Redesigning a minibinder for a bacterial CENP-V/GFA domain-containing protein

Our target was a bacterial CENP-V/GFA domain-containing protein: MIERVATCRCGQLTATCRGEPVRVSVCHCLACQKRTGSAFGAQARWADDNVALSGNAKEWARTADSGNRITYRFCPECGSTVTYTIENWPGVTALPYGAFAGTDMPAPGFSVYDDRRHPWVDILGDDVKRSTSEGARKQPSLDLLGKKD

The starting minibinder was: QEVLSEKELIVFFVKAIQKLKDVLAEYENNKKAKRKVVKKIYKKAKAISGSFSDKFTKKFFKKIKKALKKGDKKSIKELISFIEDALEEMGYSV

Modelled complex:
């Protein structure tokens, strides 16, 4: 089983991620652009059981525009965020794609908020699932869950 | 059969995707491992099928059985995509 290690800038805070990521995505929303200071956000997700933190982390939490709580774990020595969790994604840990710099991370399979994408940015791949700000399903579907009737 | 909470169901789908992606990453090196992974997903999905609607159950097991029978990269990728779509239908994206 392959392992990939996300690290902060100074190296003291690490997250060892076992196996392949569940999801690698790019988010073009304005909040992700502002949060990262980049043209878009990029992140990978693993199941919680497959992520092991080592080193000293501090937590910081905020409420996103969506109303979801986001909890970040960052290195207090260098300021780099290494993991975060989002309230509406239970059981998974998200990691900034850039924390894996220098490793063989897979390319994104999702490009979301594409209506906010800078015109000079193109996320390549025929298999990439693309959506806009209006494309995400926001409610449980009775078609998926057990019937009540 | 067992009925999972929404959180537990999400964890099941997440772990299934992760294991199927591991199979694809190692496909040429361990083709037998793919059958074991898909079979485990089949057994767990059957045990928790009370969590699904009849319509979803029909579609999901069709994808699982195809992956179990064929075991090629295409059928495994289709199963992954189906589970990803299920997560998005539950409101889990990004």
């Amino acid at each position: 089983m392959i392992e990939r290690v996300a690290t902060c800038r100074c190296g003291q805070l690490t997250a060892t991620c076992r196996g392949e990521p569940v999801r690698v995505s790019v988010c073009h929303c304005l909040a992700c652009q502002k949060r990262t200071g980049s043209a878009f956000g990029a992140q990978a997700r693993w199941a919680d059981d497959n992520v092991a933190l080592s080193g000293n982390a501090k937590e910081w939490a905020r409420t996103a525009d969506s109303g979801n709580r986001i909890t970040y774990r960052f290195c207090p020595e260098c300021g780099s965020t290494v993991t975060y969790t989002i309230e509406n994604w239970p059981g998974v840990t998200a990691l900034p794609y850039g924390a894996f710099a220098g490793t063989d991370m897979p390319a994104p399979g999702f490009s979301v908020y594409d209506d906010r994408r800078h015109p000079w940015v193109d996320i390549l791949g025929d298999d990439v699932k693309r959506s806009t700000s209006e494309g995400a399903r926001k409610q449980p579907s009775l078609d998926l869950l057990g019937k009540k009737d | 059969q067992e009925v999972l909470s929404e959180k537990e169901l999400i964890v099941f789908f997440v772990k299934a995707i992760q294991k199927l992606k591991d199979v694809l990453a190692e496909y040429e090196n361990n083709k037998k491992a793919k059958r074991k992974v898909v079979k485990k997903i089949y057994k767990k999905a059957k045990a928790i099928s009370g969590s699904f609607s009849d319509k979803f159950t029909k579609k999901f097991f069709k994808k699982i059985k195809k992956a179990l029978k064929k075991g090629d990269k295409k059928s495994i990728k289709e199963l992954i995509s189906f589970i990803e779509d299920a997560l998005e239908e539950m409101g889990y994206s990004v």

The structures and binding effects here are all model predictions, and experiments might show something different.

The first candidate was M90I, in the binder's fourth helix, where Met90 rested against the target's Leu144. Incorporating it was predicted not to alter affinity, so the starting design remained the incumbent, our best so far. Isoleucine still met Leu144, suggesting that either hydrophobic side chain could serve, although the binder's Val94 lost its backbone hydrogen bond to target Arg45.

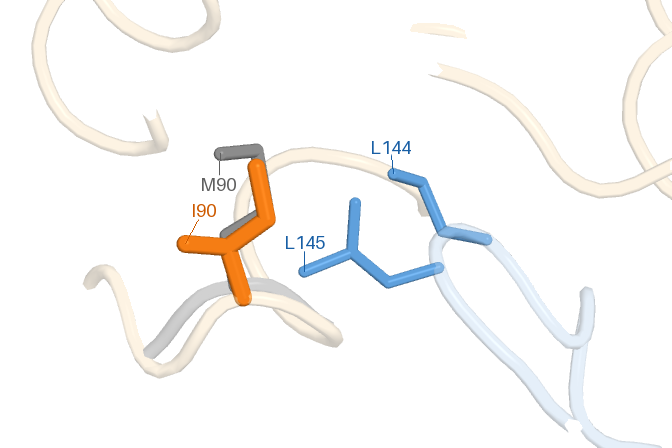
M90I near target Leu144 and Leu145, with the old side chain gray, the new one orange and target residues blue. Dashes in these pictures mark polar contacts in a single prediction; the description keeps to bonds found in a majority of the models.

In the same helix, S81R replaced a serine hydrogen-bonded to target Lys129. It left the binder about equally potent in the model and was not kept. Arginine bonded to the backbone of target Asp127, but put positive charge beside Lys129, whose salt bridge moved from binder Glu84 to Glu88. Gain and cost may have cancelled.

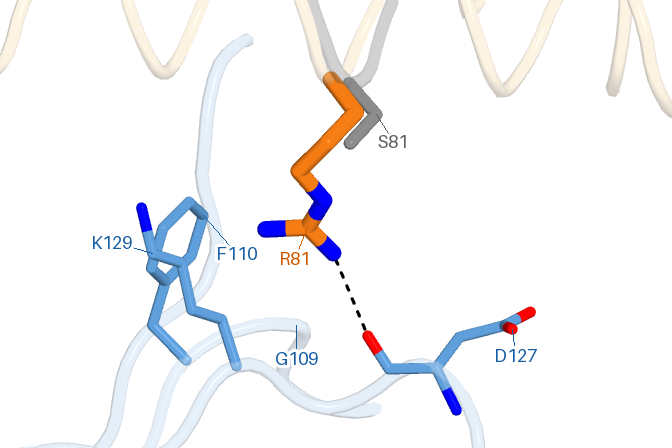
S81R with target Phe110, Asp127 and Lys129.

I17V+F52W changed Ile17, which lay against target Val22 from the first helix, and Phe52, a loop residue grazing target Leu144. Engineered into the incumbent, the pair preserved predicted binding and was set aside. Valine still reached Val22, and tryptophan only grazed Leu144, so its larger ring apparently added little.

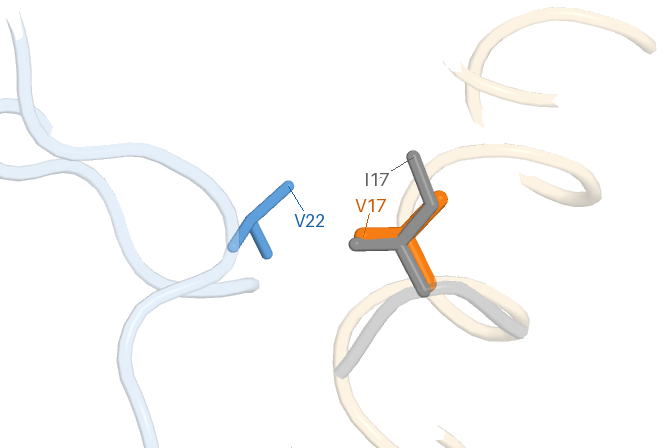
I17V beside target Val22.

Next came S53D+F56L. The binder's loop residue Ser53 hydrogen-bonded to the target backbone at Asp143 and Leu144, while Phe56, in the third helix, leaned on Leu144. Predicted affinity diminished versus the incumbent. Aspartate touched target Leu144 and Gly146 without those bonds, leucine settled on target Leu145, and binder Met90 lost Leu144. Either substitution could have disturbed the hold on this segment.

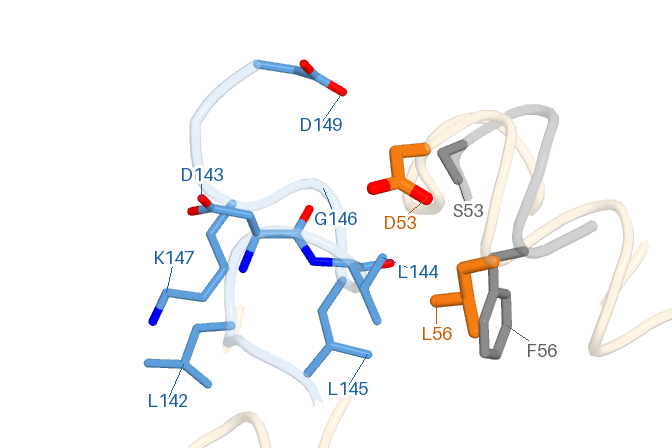
S53D+F56L along target residues Leu142 to Lys147.

K7D+D85A altered Lys7, lying against target Pro90 from the first helix, and Asp85, salt-bridged to target Lys129 from the fourth. This variant was expected to bind less strongly. Aspartate kept the proline contact, while alanine gave up the bridge and merely brushed target Leu142. The lost bridge was the visible change, but the charge reversal at position 7 could also have been responsible.

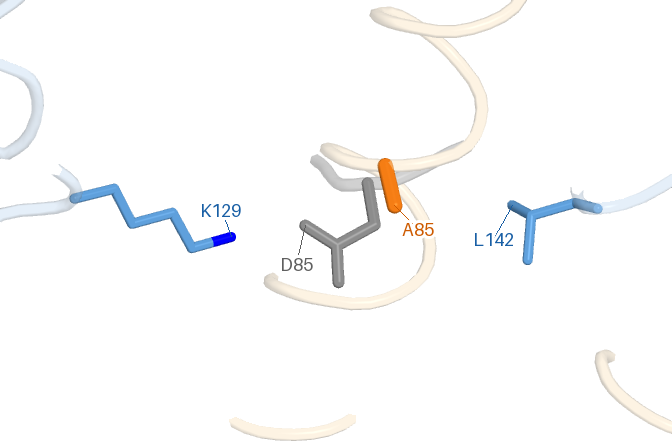
D85A with target Lys129 and Leu142.

I10Q+F56A replaced the first helix's Ile10, which also sat on target Pro90, and Phe56, the partner of target Leu144. The model suggested that affinity ended up lower than before. The binder shifted, with glutamine skimming target Asn88 and Pro90 and alanine skimming Leu145. Binder Phe60 picked up Leu145, but Ser53 lost its hydrogen bonds. Removing hydrophobic bulk probably unseated the binder, though neither substitution was tested alone.

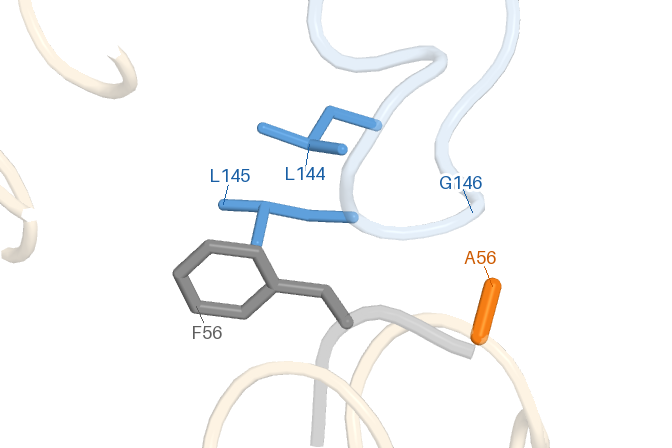
F56A near target Leu144, Leu145 and Gly146, with the old binder laid onto the new pose.

In D22H+E88Y, the outgoing Asp22 of the first helix touched target Gly19 and bonded to the Glu20 backbone, whereas Glu88 of the fourth hardly reached target Arg137. Incorporating both was predicted to reduce affinity. Tyrosine bonded to the target backbone at Gly135 and Ala136, but histidine only grazed Glu20, and binder Gln18 and Lys21 lost contacts too. The damage along the first helix seemed to outweigh the gains.

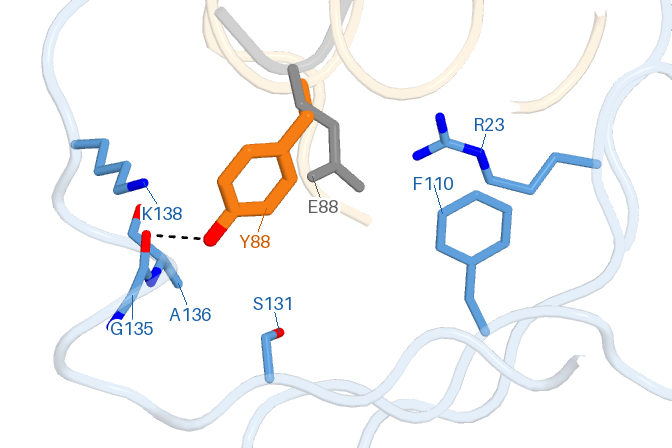
E88Y with target Phe110, Gly135 and Ala136.

S93A changed a serine in the binder's tail that lightly touched target Arg23 and Trp89. It rendered the binder about as potent as the incumbent in the model, and was not adopted. Alanine made the same faint contacts, so the hydroxyl probably contributed little.

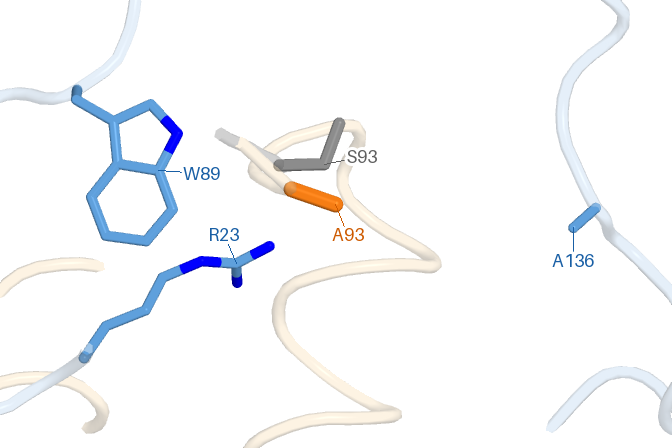
S93A near target Arg23, Trp89 and Ala136.

D22Y+E89Q replaced Asp22, with its bond to the target's Glu20 backbone, and Glu89, which met target Ser141 from the fourth helix. Built into the incumbent, the pair greatly loosened predicted binding. Tyrosine scarcely reached Glu20, glutamine only brushed target Pro140 and Leu144, and binder Gln18 no longer lay against target Asn50. A ring may have fitted poorly at position 22, and glutamine may have been a poor stand-in for glutamate, but their shares could not be separated.

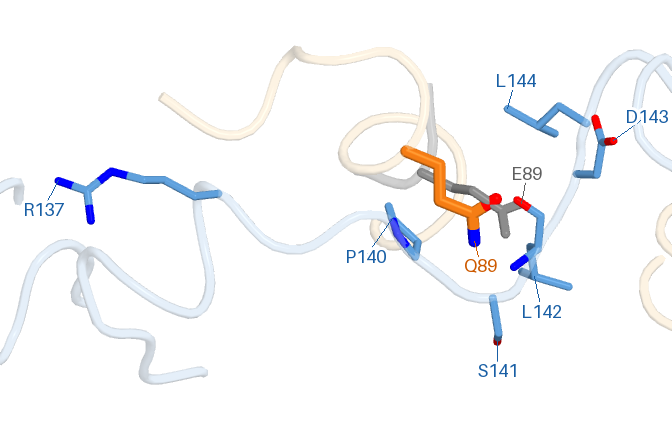
E89Q beside target residues Pro140 to Leu144.

A25G+F52L changed Ala25, resting on target Glu20 from the first helix, and Phe52, at the fringe of target Leu144. Computed affinity was retained, and the incumbent stayed. Glycine largely let go of Glu20, while leucine nestled against Leu144 and binder Gln18 gained a bond to the Glu20 backbone, plausibly an even trade.

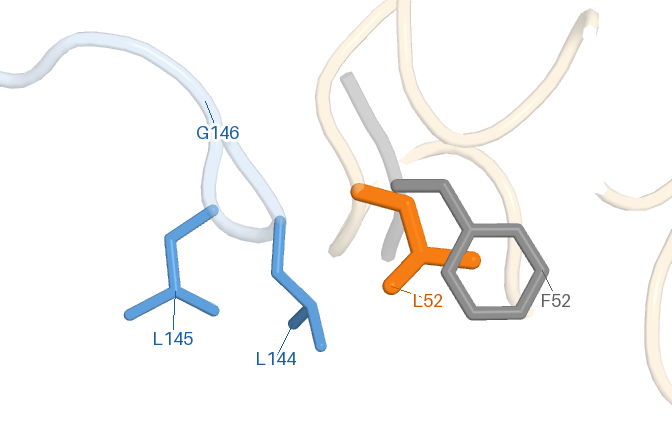
F52L with target Leu144, Leu145 and Gly146.

I10V+D85K shortened the isoleucine on target Pro90 and reversed the charge of the aspartate paired with target Lys129. The variant was predicted to bind about as strongly, and was not carried forward. Valine only skimmed target Trp89 and Pro90, and lysine found no steady partner. The Asp85 salt bridge therefore looked dispensable, which cast more suspicion on K7D in the earlier pair.

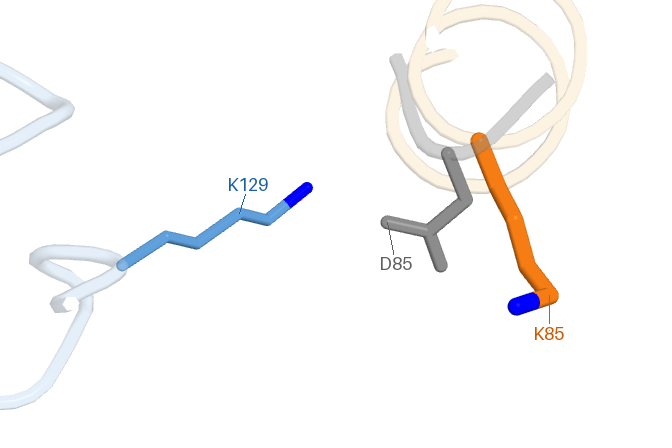
D85K and target Lys129.

Q18K replaced a first-helix glutamine that lay against target Val22 and Asn50 and hydrogen-bonded to Asn50 and the Ala47 backbone. The model put affinity lower than before. Lysine made only glancing contact with these residues, binder Lys15 lost its salt bridge to target Asp49, and binder Lys21 stopped pressing on Val22. The site likely suited a neutral amide, which can both donate and accept hydrogen bonds, better than a long cation.

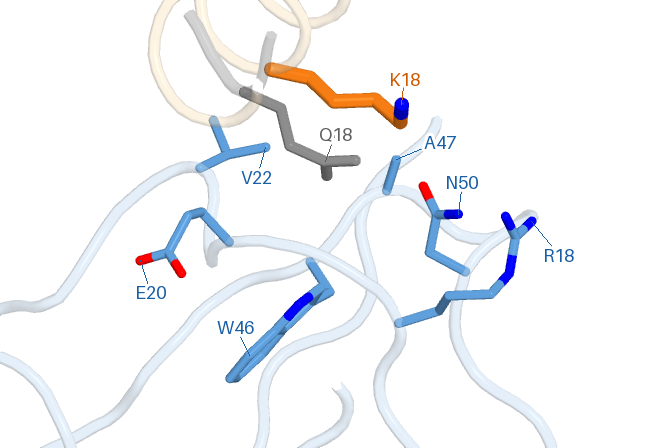
Q18K among target Val22, Ala47 and Asn50.

D22T+V94Q changed Asp22, on target Gly19 and Glu20, and the terminal Val94, whose backbone bonded to target Arg45. Incorporating them was predicted to boost affinity, and this candidate became the incumbent. Threonine kept aspartate's contacts, as the ring-bearing replacements had not. Gln94 kept the Arg45 bond, added a backbone bond to target Ser25 and lay against Val112. Binder Glu26 also engaged target Met1 and Ile2, although binder Gln18 lost its bond to Asn50. The broader interface probably helped, but neither substitution could claim the credit alone.

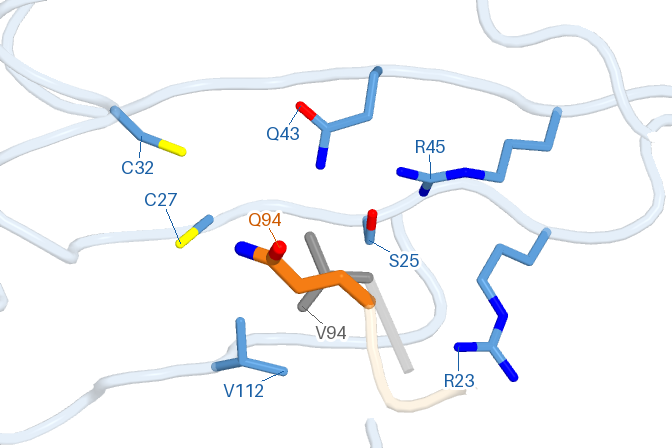
V94Q with target Ser25, Arg45 and Val112.

On that background came V11A+E89D. Val11, in the first helix, grazed target Pro90 and Gly91, while Glu89 now touched target Leu142 and hydrogen-bonded to the backbone from Leu142 to Leu144. The pair made the binder less potent in the model. Alanine had no lasting contact, and aspartate rested on target Ser141 without those bonds. Being one carbon shorter, it perhaps could not reach, though V11A may also have cost something.

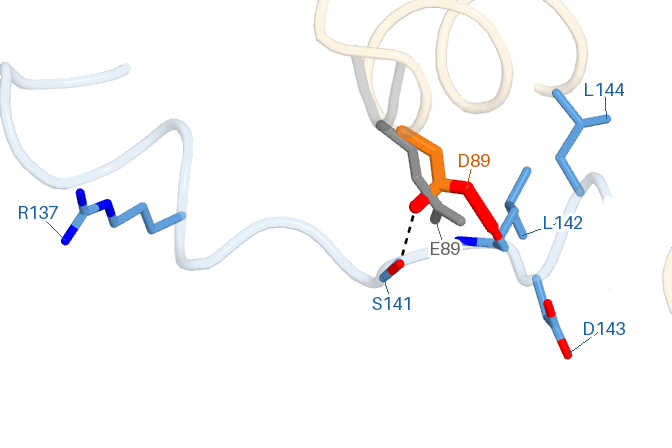
E89D along target residues Ser141 to Leu144.

V14W+Q94N enlarged Val14, seated on target Val22, Ala47 and Val92 from the first helix, and shortened Gln94, which engaged target Ser25, Arg45 and Val112. Engineered into the incumbent, these substitutions preserved modelled binding and were not kept. Tryptophan spread over target Val22, Arg23, Trp89 and Val92, and asparagine switched to Arg23 and Trp89. Binder Phe13, Phe56 and Phe82 lost contact with target Leu142 or Leu144, possibly offsetting the gains.

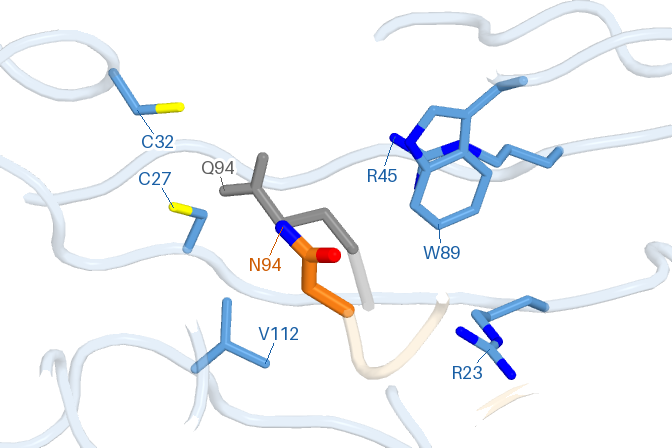
Q94N with target Arg23, Arg45, Trp89 and Val112.

E88I replaced the fourth-helix glutamate that only brushed target Ala136 and Arg137. Predicted affinity improved over the incumbent, and this candidate took its place. Isoleucine settled against target Phe110, and binder Glu89 gained a backbone bond with target Ser141, although binder Phe56 and Phe82 left Leu142. Covering an aromatic ring with a hydrophobic side chain was likely worth more than a loosely engaged charge.

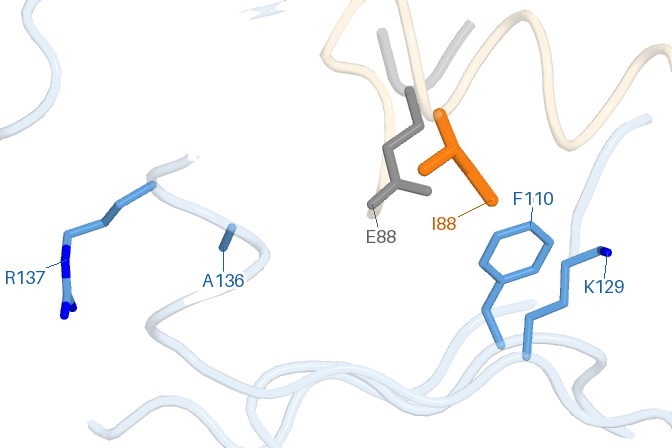
E88I with target Phe110, Lys129, Ala136 and Arg137.

T57A+K63L changed third-helix residues that had no steady contact with the target. The variant was predicted to bind more strongly and became the incumbent. Neither new side chain engaged the target either. Elsewhere, binder Val3 met target Lys148, binder Glu6 met Leu142, and binder Gln18 traded contact with target Trp46 for a bond to the Arg18 backbone. Direct contacts did not explain the gain, though an effect on the binder's own fold was possible.

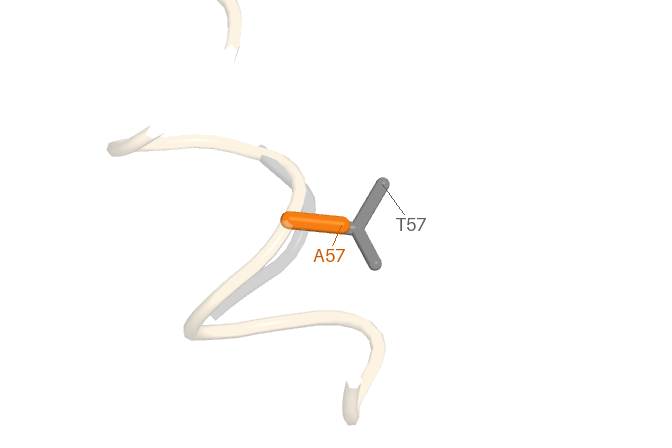
T57A, with no target residue close enough to be drawn.

The best design overall thus carried D22T+T57A+K63L+E88I+V94Q. It was predicted to bind far better than the start, with a confidently modelled interface.

Its sequence was: QEVLSEKELIVFFVKAIQKLKTVLAEYENNKKAKRKVVKKIYKKAKAISGSFSDKFAKKFFKLIKKALKKGDKKSIKELISFIEDALIEMGYSQ

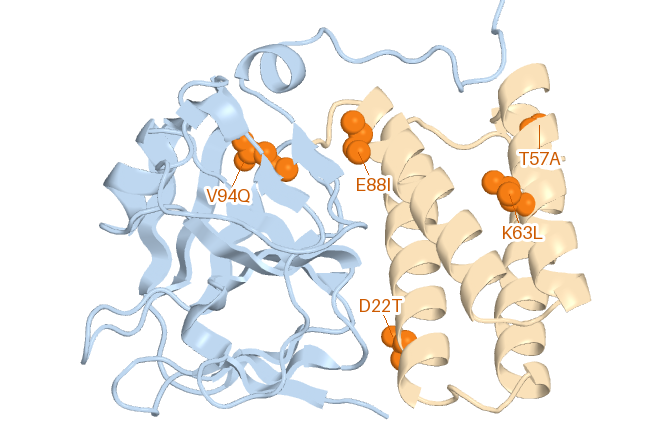
The final complex, with the target pale blue, the binder pale orange and side chains that differ from the start as orange spheres.

So what did this target want? Along the binder's first helix, the predictions favored hydrophobic residues at 10, 14 and 17, facing target Pro90 and Val22, with some freedom of size. They favored glutamine at 18 and a small hydrogen-bonding residue such as threonine at 22, both engaging the target backbone. Around target Leu144, they favored keeping binder Ser53, Phe56 and a hydrophobic residue at 90. Toward the binder's end, they preferred isoleucine at 88 against target Phe110, glutamate at 89 beside target Ser141, and glutamine at 94 against target Val112. Binder Ala57 and Leu63 were favored as a pair, away from the interface.

The predictions argued against lysine at binder position 18. Less certainly, because the substitutions came in pairs, they also argued against rings at 22, aspartate at 7 or 53, glutamine at 10, smaller residues at 56, and shortening or neutralizing Glu89.